An antibody Fv against an excisionase family protein

The target was an excisionase family DNA binding domain-containing protein from Pseudomonadota, and the starting design was an antibody Fv. All structures and binding outcomes described here were computed, not measured.

Target sequence: MNQQHLQRGAQPPQSDLLTTEQAAAYLGVKPRSLEVWRCVGRYGLPYLKVGRLVRYRQSDLDAFLERNVRVDHAA

Starting design: VH: EVQLQQSGPELVKPGASVKMSCKASGYDFTSYTMHWVKQKPGQGLEWIGFIYPASGNEKYNEKFKGKATLTSDKSSSTAYMELSSLTSKDSAVYYCARLSEDDDLQAYWGQGTTLTVSS VL: DVLMTQTPLSLPVSLGDQASISCRSSQSLLDDDDDNMLEWYLQKPGQSPKLLIYKASERASGVPDRFSGSGSGTDFTLKISRVEAEDLGVYYCFQDQHEPLTFGGGTKLEIK

The predicted pose of the binder on its target:
């Protein structure tokens, strides 16, 4: 069981670092997609190694989303 | 326009090391991985690995672990590859490449750096 | 490693002919969104590879519509409807779904 992020009203799971599962949920993609992206170098989304663990900075996820904003016919 | 400009040809002796460069322009260098590819004369293409310029994280084809070292310098938008303990088997053209992503509609390759290892 | 097998190895043609090149992978190249992570490149003599097709069937920017890609999973085909002199060179398929990333062995398109 995870800490309180399974709880209602919880903030993002922790201050600046997310697990692969948490980062995938934040981006709206499958966790396996992030695993593949790391292995094949797709999309340039940075990650950290903390020992053998992979973590994502919230700021990197936000920057990734920002550069992938598309302006359509409303622009 | 996106351009990848590679350093010039290298002629080196066996046992030496060489460091070649790939300078990127026309895009945000830290938003994409940079890949490196080997092509021996008259032969096919072989993926070496890539680097994330934003973090410095790298991945290598197992065949090139211990042979190739990938680095980058964000301030100059330049990726580097160092090849060590050179032998004649390392003689090849080496490309840097920014590979295609979903909405790019394009891939970008440097012009290649020719490495000749001879005694 | 995912093996990428191209056939034929050499494809002699007359200008204006249709050409067809096959690429088979030892594992499925479908990602979690059912996109085929397969690309086709052309390398002309003395040049860097140039992207023709990505996601098996999508033409890259500036690529003429005489180039078309098809296939899914493990079997892929590149077709050129009317070969022109600028189409001559070596064609490679490439996958970026599985580490290590791998290229096919190449198919040389040359004049008969």
């Amino acid at each position: 069981m995870n800490q309180q992020h399974l709880q209602r009203g919880a903030q993002p799971p922790q201050s600046d670092l997310l697990t692969t599962e948490q980062a995938a949920a934040y981006l709206g993609v499958k966790p396996r997609s992030l695993e593949v992206w790391r292995c094949v170098g797709r999309y340039g989304l940075p990650y950290l190694k903390v020992g053998r663990l992979v973590r994502y900075r919230q700021s990197d996820l936000d920057a990734f989303l920002e550069r992938n904003v598309r302006v359509d016919h409303a622009a | 326009e996106v351009q990848l400009q590679q350093s010039g040809p290298e002629l080196v002796k066996p046992g030496a090391s060489v460091k070649m460069s790939c300078k990127a322009s026309g895009y945000d260098f830290t938003s994409y991985t940079m890949h490196w590819v080997k092509q021996k004369p008259g032969q096919g293409l072989e993926w070496i690995g890539f680097i994330y310029p934003a973090s410095g994280n790298e991945k290598y084809n197992e065949k090139f672990k211990g042979k190739a070292t990938l680095t980058s310098d964000k301030s100059s938008s330049t990726a580097y590859m160092e090849l060590s303990s050179l032998t004649s088997k390392d003689s090849a053209v080496y490309y840097c490449a920014r590979l295609s992503e979903d909405d790019d509609l394009q891939a970008y390759w440097g012009q290649g750096t020719t490495l000749t290892v001879s005694s | 490693d995912v093996l990428m097998t191209q056939t034929p190895l050499s494809l002699p043609v007359s200008l204006g002919d249709q050409a067809s090149i096959s690429c088979r992978s030892s594992q499925s190249l479908l990602d979690d969104d059912d996109d085929n992570m397969l690309e086709w490149y052309l390398q002309k003599p003395g040049q860097s590879p140039k992207l023709l097709i990505y996601k098996a069937s999508e033409r890259a920017s500036g690529v003429p519509d005489r180039f078309s890609g098809s296939g899914s999973g493990t079997d892929f085909t590149l077709k050129i409807s009317r070969v022109e002199a600028e189409d001559l060179g070596v064609y490679y398929c490439f996958q970026d779904q599985h580490e290590p990333l791998t290229f096919g062995g190449g198919t040389k398109l040359e004049i008969k």

Residues are numbered sequentially along each chain, not by an antibody scheme, and the binder's residues are marked heavy or light.

The starting design sat over the end of a target helix and the loop that follows it, from G41 to Y47. Heavy F50 lay against target C39, V40 and G41, while heavy T33, Y52, N57 and E101 hydrogen-bonded to the target's backbone. Heavy D102 met target Y43, and heavy S31 reached target R67 on another helix. Light D32 and D96 formed salt bridges with target R32 and R42 respectively, and light E99 and L101 rested on target C39 and V40. This was the first working design, the name used here for the best design at each stage.

Trial 1. As far as binding the target went, light D32→L was predicted to be highly detrimental. The aspartate, in CDR-L1, had lain against target K30 and paired with the charge of target R32. With leucine there, the Fv could not be placed reliably on the target. The swap probably gave up a favorable attraction to this basic patch and supplied nothing in return. It was discarded.

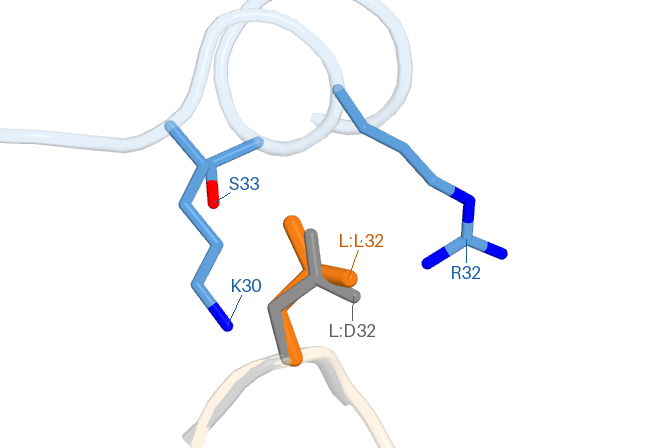
Light D32→L, laid onto the earlier design's pose near target K30, R32 and S33, with the old side chain gray, the new one orange and the target's residues blue. Here and below, any dashes link polar atoms that lie close in one sampled model; the text goes by what most predictions agree on, which may be fewer bonds.

Trial 2. With heavy D28→T and heavy T33→N in place, the target was predicted to be engaged less well than by the working design. Both positions lie in CDR-H1. Heavy D28 had made no consistent contact, whereas heavy T33 had fitted against target G41 and hydrogen-bonded to its backbone. The variant had no dependable pose. Disturbing the threonine's close fit seemed the likelier cause, but the swaps were not tested apart, and neither was kept.

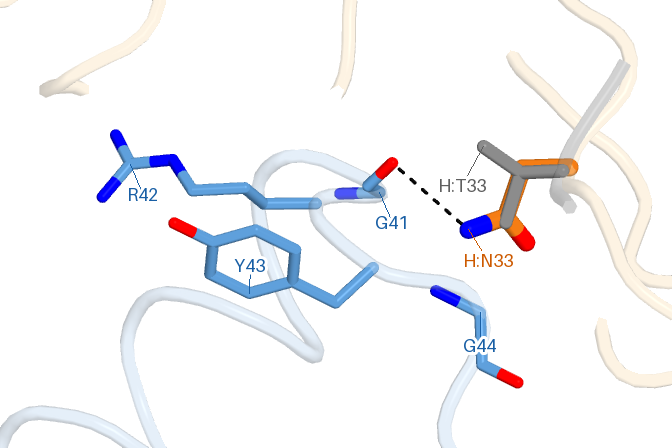
Heavy T33→N beside target G41, R42, Y43 and G44.

Trial 3. Carrying heavy F50→W, the Fv was expected to bind about as well as the working design. The phenylalanine in CDR-H2 had covered target C39, V40 and G41. Tryptophan stayed on the latter two and, having a ring NH, hydrogen-bonded to the backbone of target C39. Heavy Y52 switched its backbone partner from target W37 to G44, heavy S55 gained contact with target P46, and heavy S31 lost hold of target R67. Gains and losses apparently balanced, and phenylalanine stayed.

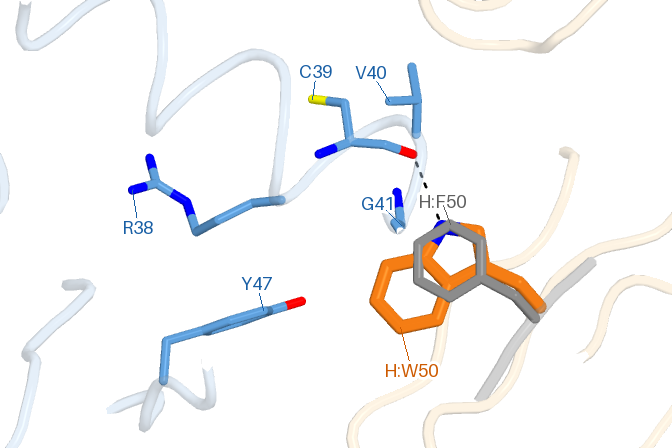
Heavy F50→W among target R38, C39, V40, G41 and Y47.

Trial 4. Heavy K59→R gave a predicted binder poorer than the working design. The lysine in CDR-H2 had only grazed target R38, C39 and Y47, while arginine settled against target C39. That closer contact did not explain the decline, although a bulkier positive group may have been unwelcome near target R38. The lysine was retained.

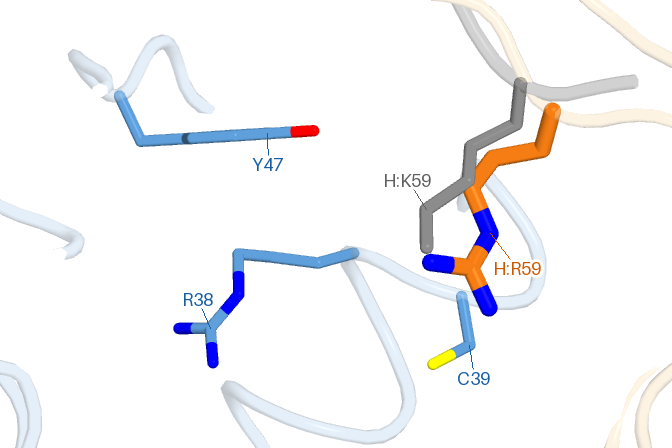
Heavy K59→R near target R38, C39 and Y47.

Trial 5. For binding to the target, light M37→R was computed to be beneficial. The methionine in CDR-L1 had rested on target R42, and arginine did the same while bringing a like charge close to it. Repulsion would ordinarily be expected, so the contacts did not account for the gain. Possibly a polar side chain suited the surroundings of the salt bridge between light D96 and target R42 better than a hydrophobic one. The variant became the working design.

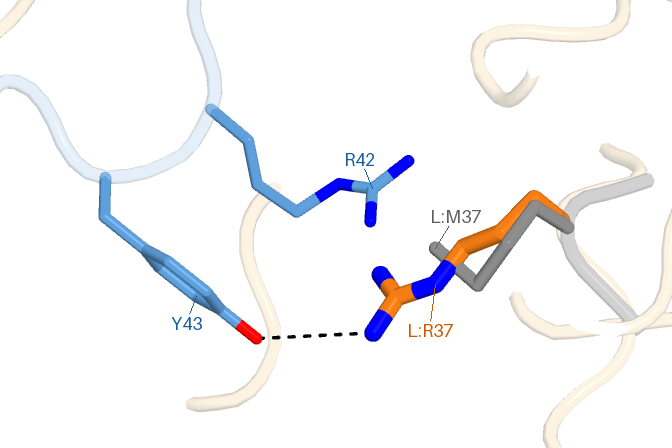
Light M37→R next to target R42 and Y43.

Trial 6. With heavy D102→G in place, the modelled Fv engaged the target about as well as the working design did. The aspartate in CDR-H3 had touched target Y43 and formed a hydrogen bond with it. Glycine made no lasting contact, though neighboring heavy E101 came to lie against target R42. Either the aspartate contributed little or its neighbor made up the difference. The swap was not adopted.

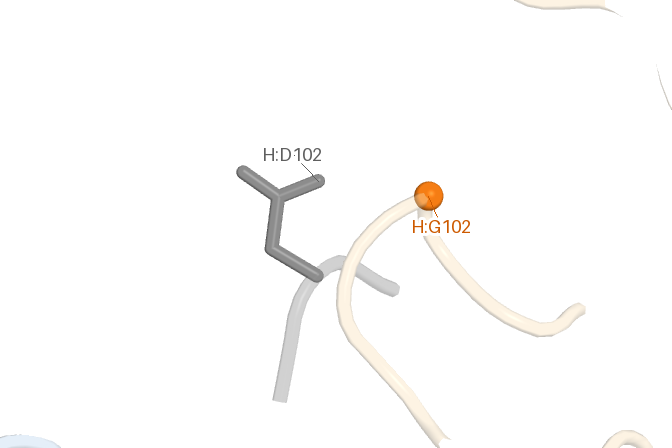
Heavy D102→G, with the old binder laid onto the new pose and no target residue close enough to be drawn.

Trial 7. Carrying light D32→S, the Fv was predicted to be a much weaker binder than the working design. The aspartate had been lying against target K30 and R32, with a salt bridge to the latter, and the serine variant found no convincing pose. Serine is polar but short and uncharged, which suggested that polarity alone could not hold this patch. The aspartate stayed.

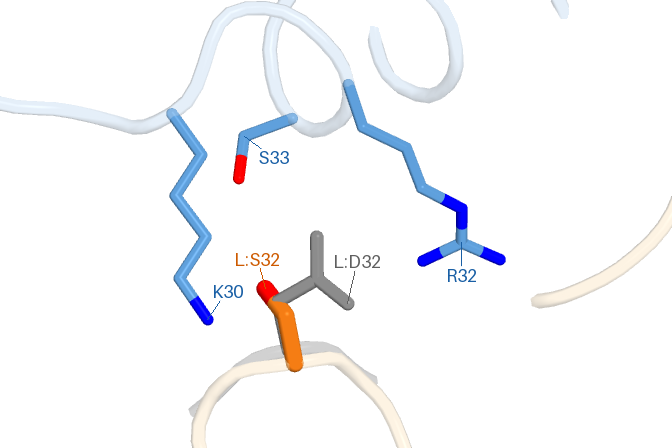
Light D32→S, laid onto the earlier design's pose by target K30, R32 and S33.

Trial 8. Heavy D102→Q left predicted binding on a par with the working design. Glutamine still leaned on target Y43 but lacked the aspartate's hydrogen bond. Taken with the glycine result, this implied that neither that bond nor the negative charge mattered much here. The working design was unchanged.

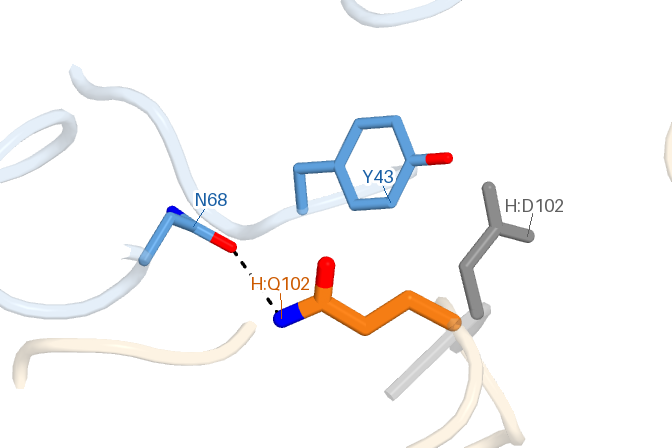
Heavy D102→Q with target Y43 and N68.

Trial 9. In terms of modelled binding, light D32→Y was neutral. The salt bridge to target R32 disappeared, but the tyrosine lay against target R32 and V36, and a backbone hydrogen bond formed with target K30. Next door, light D31 picked up a salt bridge to target R42. An aromatic ring can lie favorably along an arginine, and these new contacts plausibly supplied the compensation that leucine and serine had not. A charge at this position was therefore not indispensable, but the swap was not carried forward.

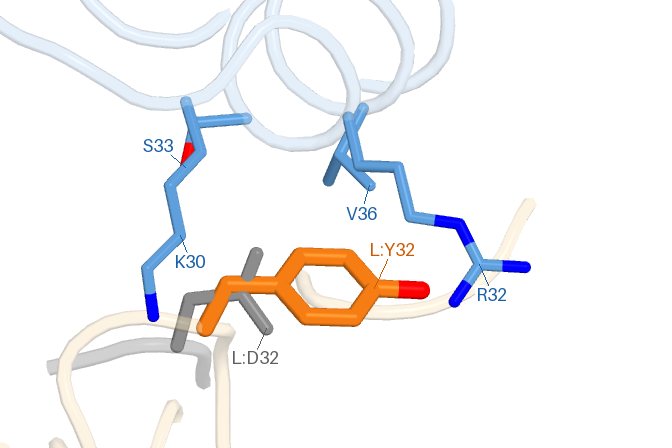
Light D32→Y among target K30, R32, S33 and V36.

Trial 10. With heavy Y52→N in place, the target was predicted to be engaged better than by the working design. The tyrosine in CDR-H2 had stretched along target G44, L45, P46 and Y47 and hydrogen-bonded to the backbone of target W37. Asparagine confined itself to target G44, touching it and bonding to its backbone, while heavy S55 took over from heavy A54 against target P46. A compact amide may have let the two loops sit together more comfortably, even though it covered less surface. This became the working design.

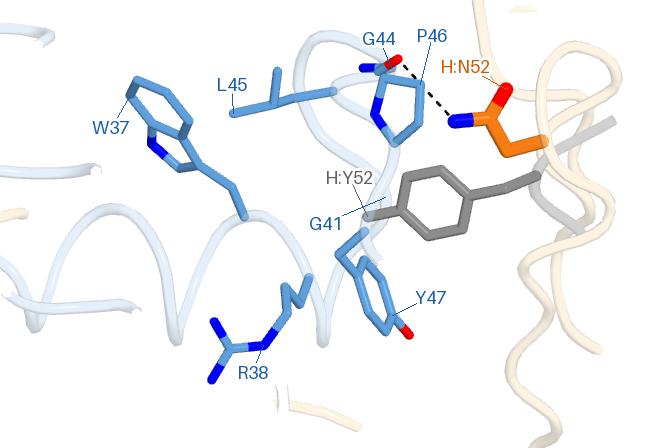
Heavy Y52→N with target W37, G44, L45, P46 and Y47.

Trial 11. Carrying heavy N57→V and light E99→D, the Fv was expected to bind far more weakly than the working design. Valine in CDR-H2 still touched target Y47 but could not make the asparagine's hydrogen bond to its backbone. In CDR-L3, the glutamate had rested on target C39, whereas the shorter aspartate only brushed target C39 and V40. Heavy K59 gained contact with target C39, but heavy N52 and S55 no longer fitted against target G44 and P46. The interface seemed to have loosened at both sites, so neither swap could be blamed alone. Both were dropped.

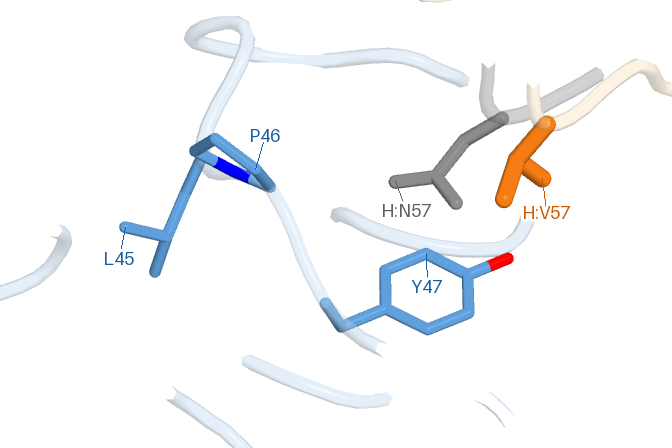
Heavy N57→V beside target L45, P46 and Y47.

Trial 12. Light R37→G together with light D96→G gave a far poorer predicted binder than the working design. Both side chains had met target R42. Glycine at light 37 lost contact, and glycine at light 96, in CDR-L3, kept the backbone hydrogen bond but not the salt bridge. Stripping the packing and the countercharge from around target R42 probably caused the fall, though the extra flexibility of glycine could have contributed. The share of each swap was unknown, and neither was kept.

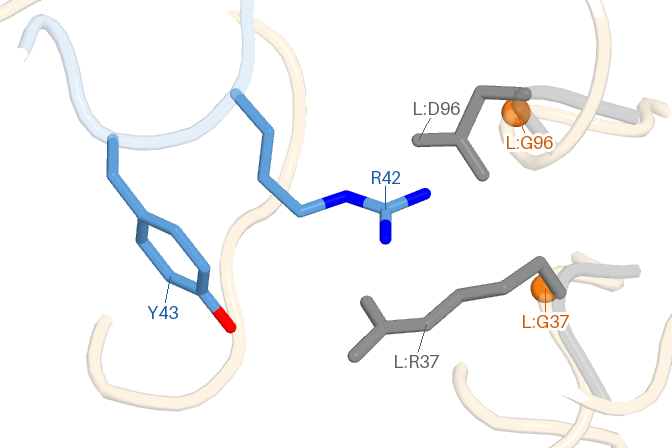
Light D96→G and light R37→G near target R42 and Y43.

Trial 13. As far as predicted binding went, light R37→Q was neutral. Glutamine lay against target R42 as arginine had, without the like charge. The earlier gain over methionine thus seemed not to require a positive charge, and a long polar side chain may have been enough. Arginine remained in the working design.

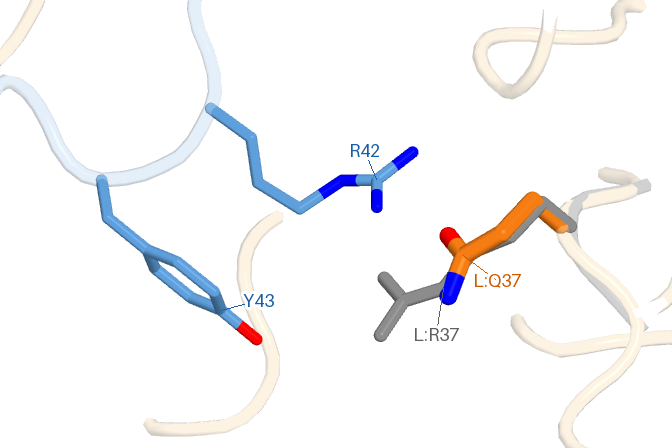
Light R37→Q alongside target R42 and Y43.

Trial 14. With light D32→R in place, the modelled Fv engaged the target far less well than the working design did. The aspartate had touched target K30 and formed a salt bridge with target R32. Arginine still reached target R32 but set its positive charge close to target K30. Turning attraction into repulsion was the likely cause, and the swap was rejected.

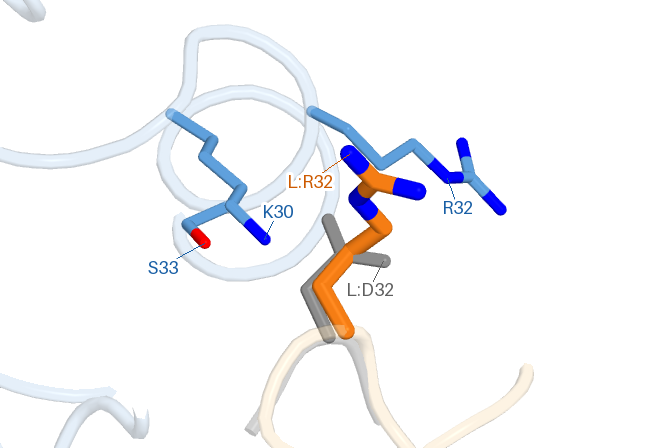
Light D32→R facing target K30, R32 and S33.

Trial 15. Carrying heavy A54→S, the Fv was predicted to bind much as the working design did. The alanine in CDR-H2 by now only skimmed target P46, and serine made similarly faint contact with target G44 and P46. Its hydroxyl gained no hydrogen bond to the target, so either small residue appeared to serve. Alanine stayed.

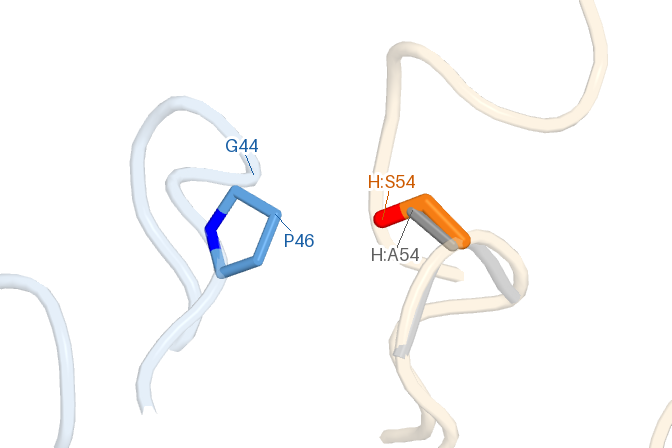
Heavy A54→S near target G44 and P46.

Trial 16. Heavy S31→G with heavy N57→E made a poorer predicted binder than the working design. The serine in CDR-H1 had rested on target R67, while glycine only grazed target Y43, G44 and R67. Glutamate still touched target Y47 and hydrogen-bonded to it, but the asparagine's bond to the backbone was gone. As in trial 11, heavy N52 and S55 eased away from target G44 and P46, although heavy A54 now met the proline. The recurrence hinted that heavy N57 helped seat CDR-H2, but it was never changed alone. Neither swap was retained.

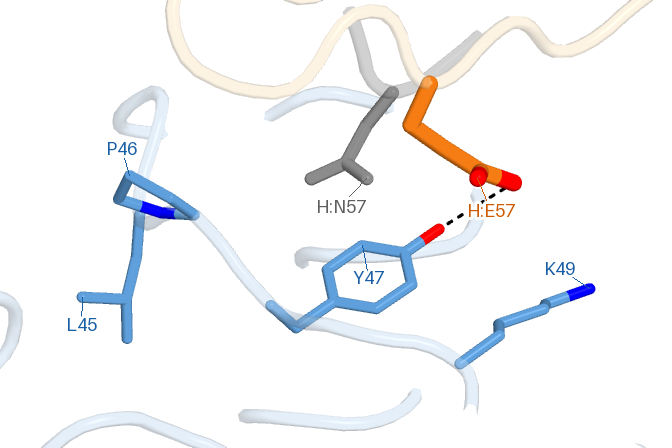
Heavy N57→E with target L45, P46, Y47 and K49.

Trial 17. For binding to the target, heavy S31→Y together with heavy Y32→H was computed to be beneficial. Tyrosine at heavy 31 lay against target R67, as serine had, and heavy 32 made no consistent contact before or after. An aromatic ring offers an arginine a broader surface and a possible cation–π interaction, which could explain the gain. The histidine might equally have helped by shaping CDR-H1, so the credit belonged to the pair. Both entered the working design.

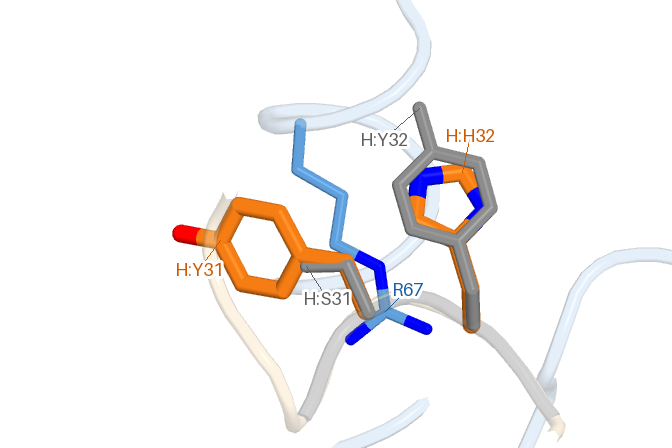
Heavy S31→Y and heavy Y32→H, shown with target R67.

Trial 18. With light E99→S in place, the target was predicted to be engaged about as well as by the working design. Serine preserved the glutamate's contact with target C39 and added a hydrogen bond to its backbone. Staying in touch with that cysteine may have mattered more than carrying a charge. The swap was not adopted.

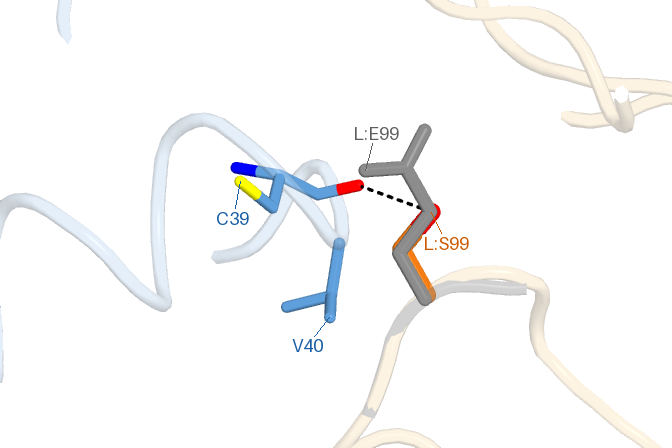
Light E99→S beside target C39 and V40.

The best design overall was the one reached in trial 17. It differed from the start by light M37→R, heavy Y52→N, heavy S31→Y and heavy Y32→H. It was predicted to bind far better than the starting design, and its interface was modelled with confidence.

Final design: VH: EVQLQQSGPELVKPGASVKMSCKASGYDFTYHTMHWVKQKPGQGLEWIGFINPASGNEKYNEKFKGKATLTSDKSSSTAYMELSSLTSKDSAVYYCARLSEDDDLQAYWGQGTTLTVSS VL: DVLMTQTPLSLPVSLGDQASISCRSSQSLLDDDDDNRLEWYLQKPGQSPKLLIYKASERASGVPDRFSGSGSGTDFTLKISRVEAEDLGVYYCFQDQHEPLTFGGGTKLEIK

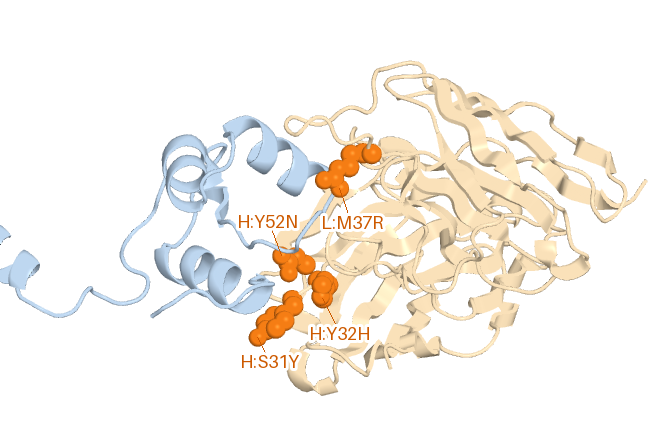
The whole final complex, with the target pale blue, the binder pale orange and the side chains that differ from the start as orange spheres.

The predictions favored a binder that followed the backbone of the target loop from G41 to Y47 with mostly compact polar side chains. Heavy T33, N52 and N57 bonded to target G41, G44 and Y47 respectively, and heavy E101 to target Y43. Asparagine was preferred to tyrosine at heavy 52, while the evidence for heavy T33 and N57 came only from paired swaps. Target C39 and V40 were covered by an aromatic residue at heavy 50, either phenylalanine or tryptophan, alongside light L101 and glutamate or serine at light 99.

Around the target's basic residues, the predictions favored aspartate or tyrosine at light 32, facing target K30 and R32. The final model showed that aspartate with packing and a backbone hydrogen bond but no salt bridge. Target R42 was best served by light D96 with arginine or glutamine at light 37, and target R67 by heavy Y31, introduced together with heavy H32. Heavy 54 and 102 tolerated the swaps tried. The choices to avoid, on these predictions, were leucine, serine or arginine at light 32, arginine at heavy 59, glycines at both light 37 and 96, and combinations that gave up the backbone hydrogen bonds of heavy T33 or N57.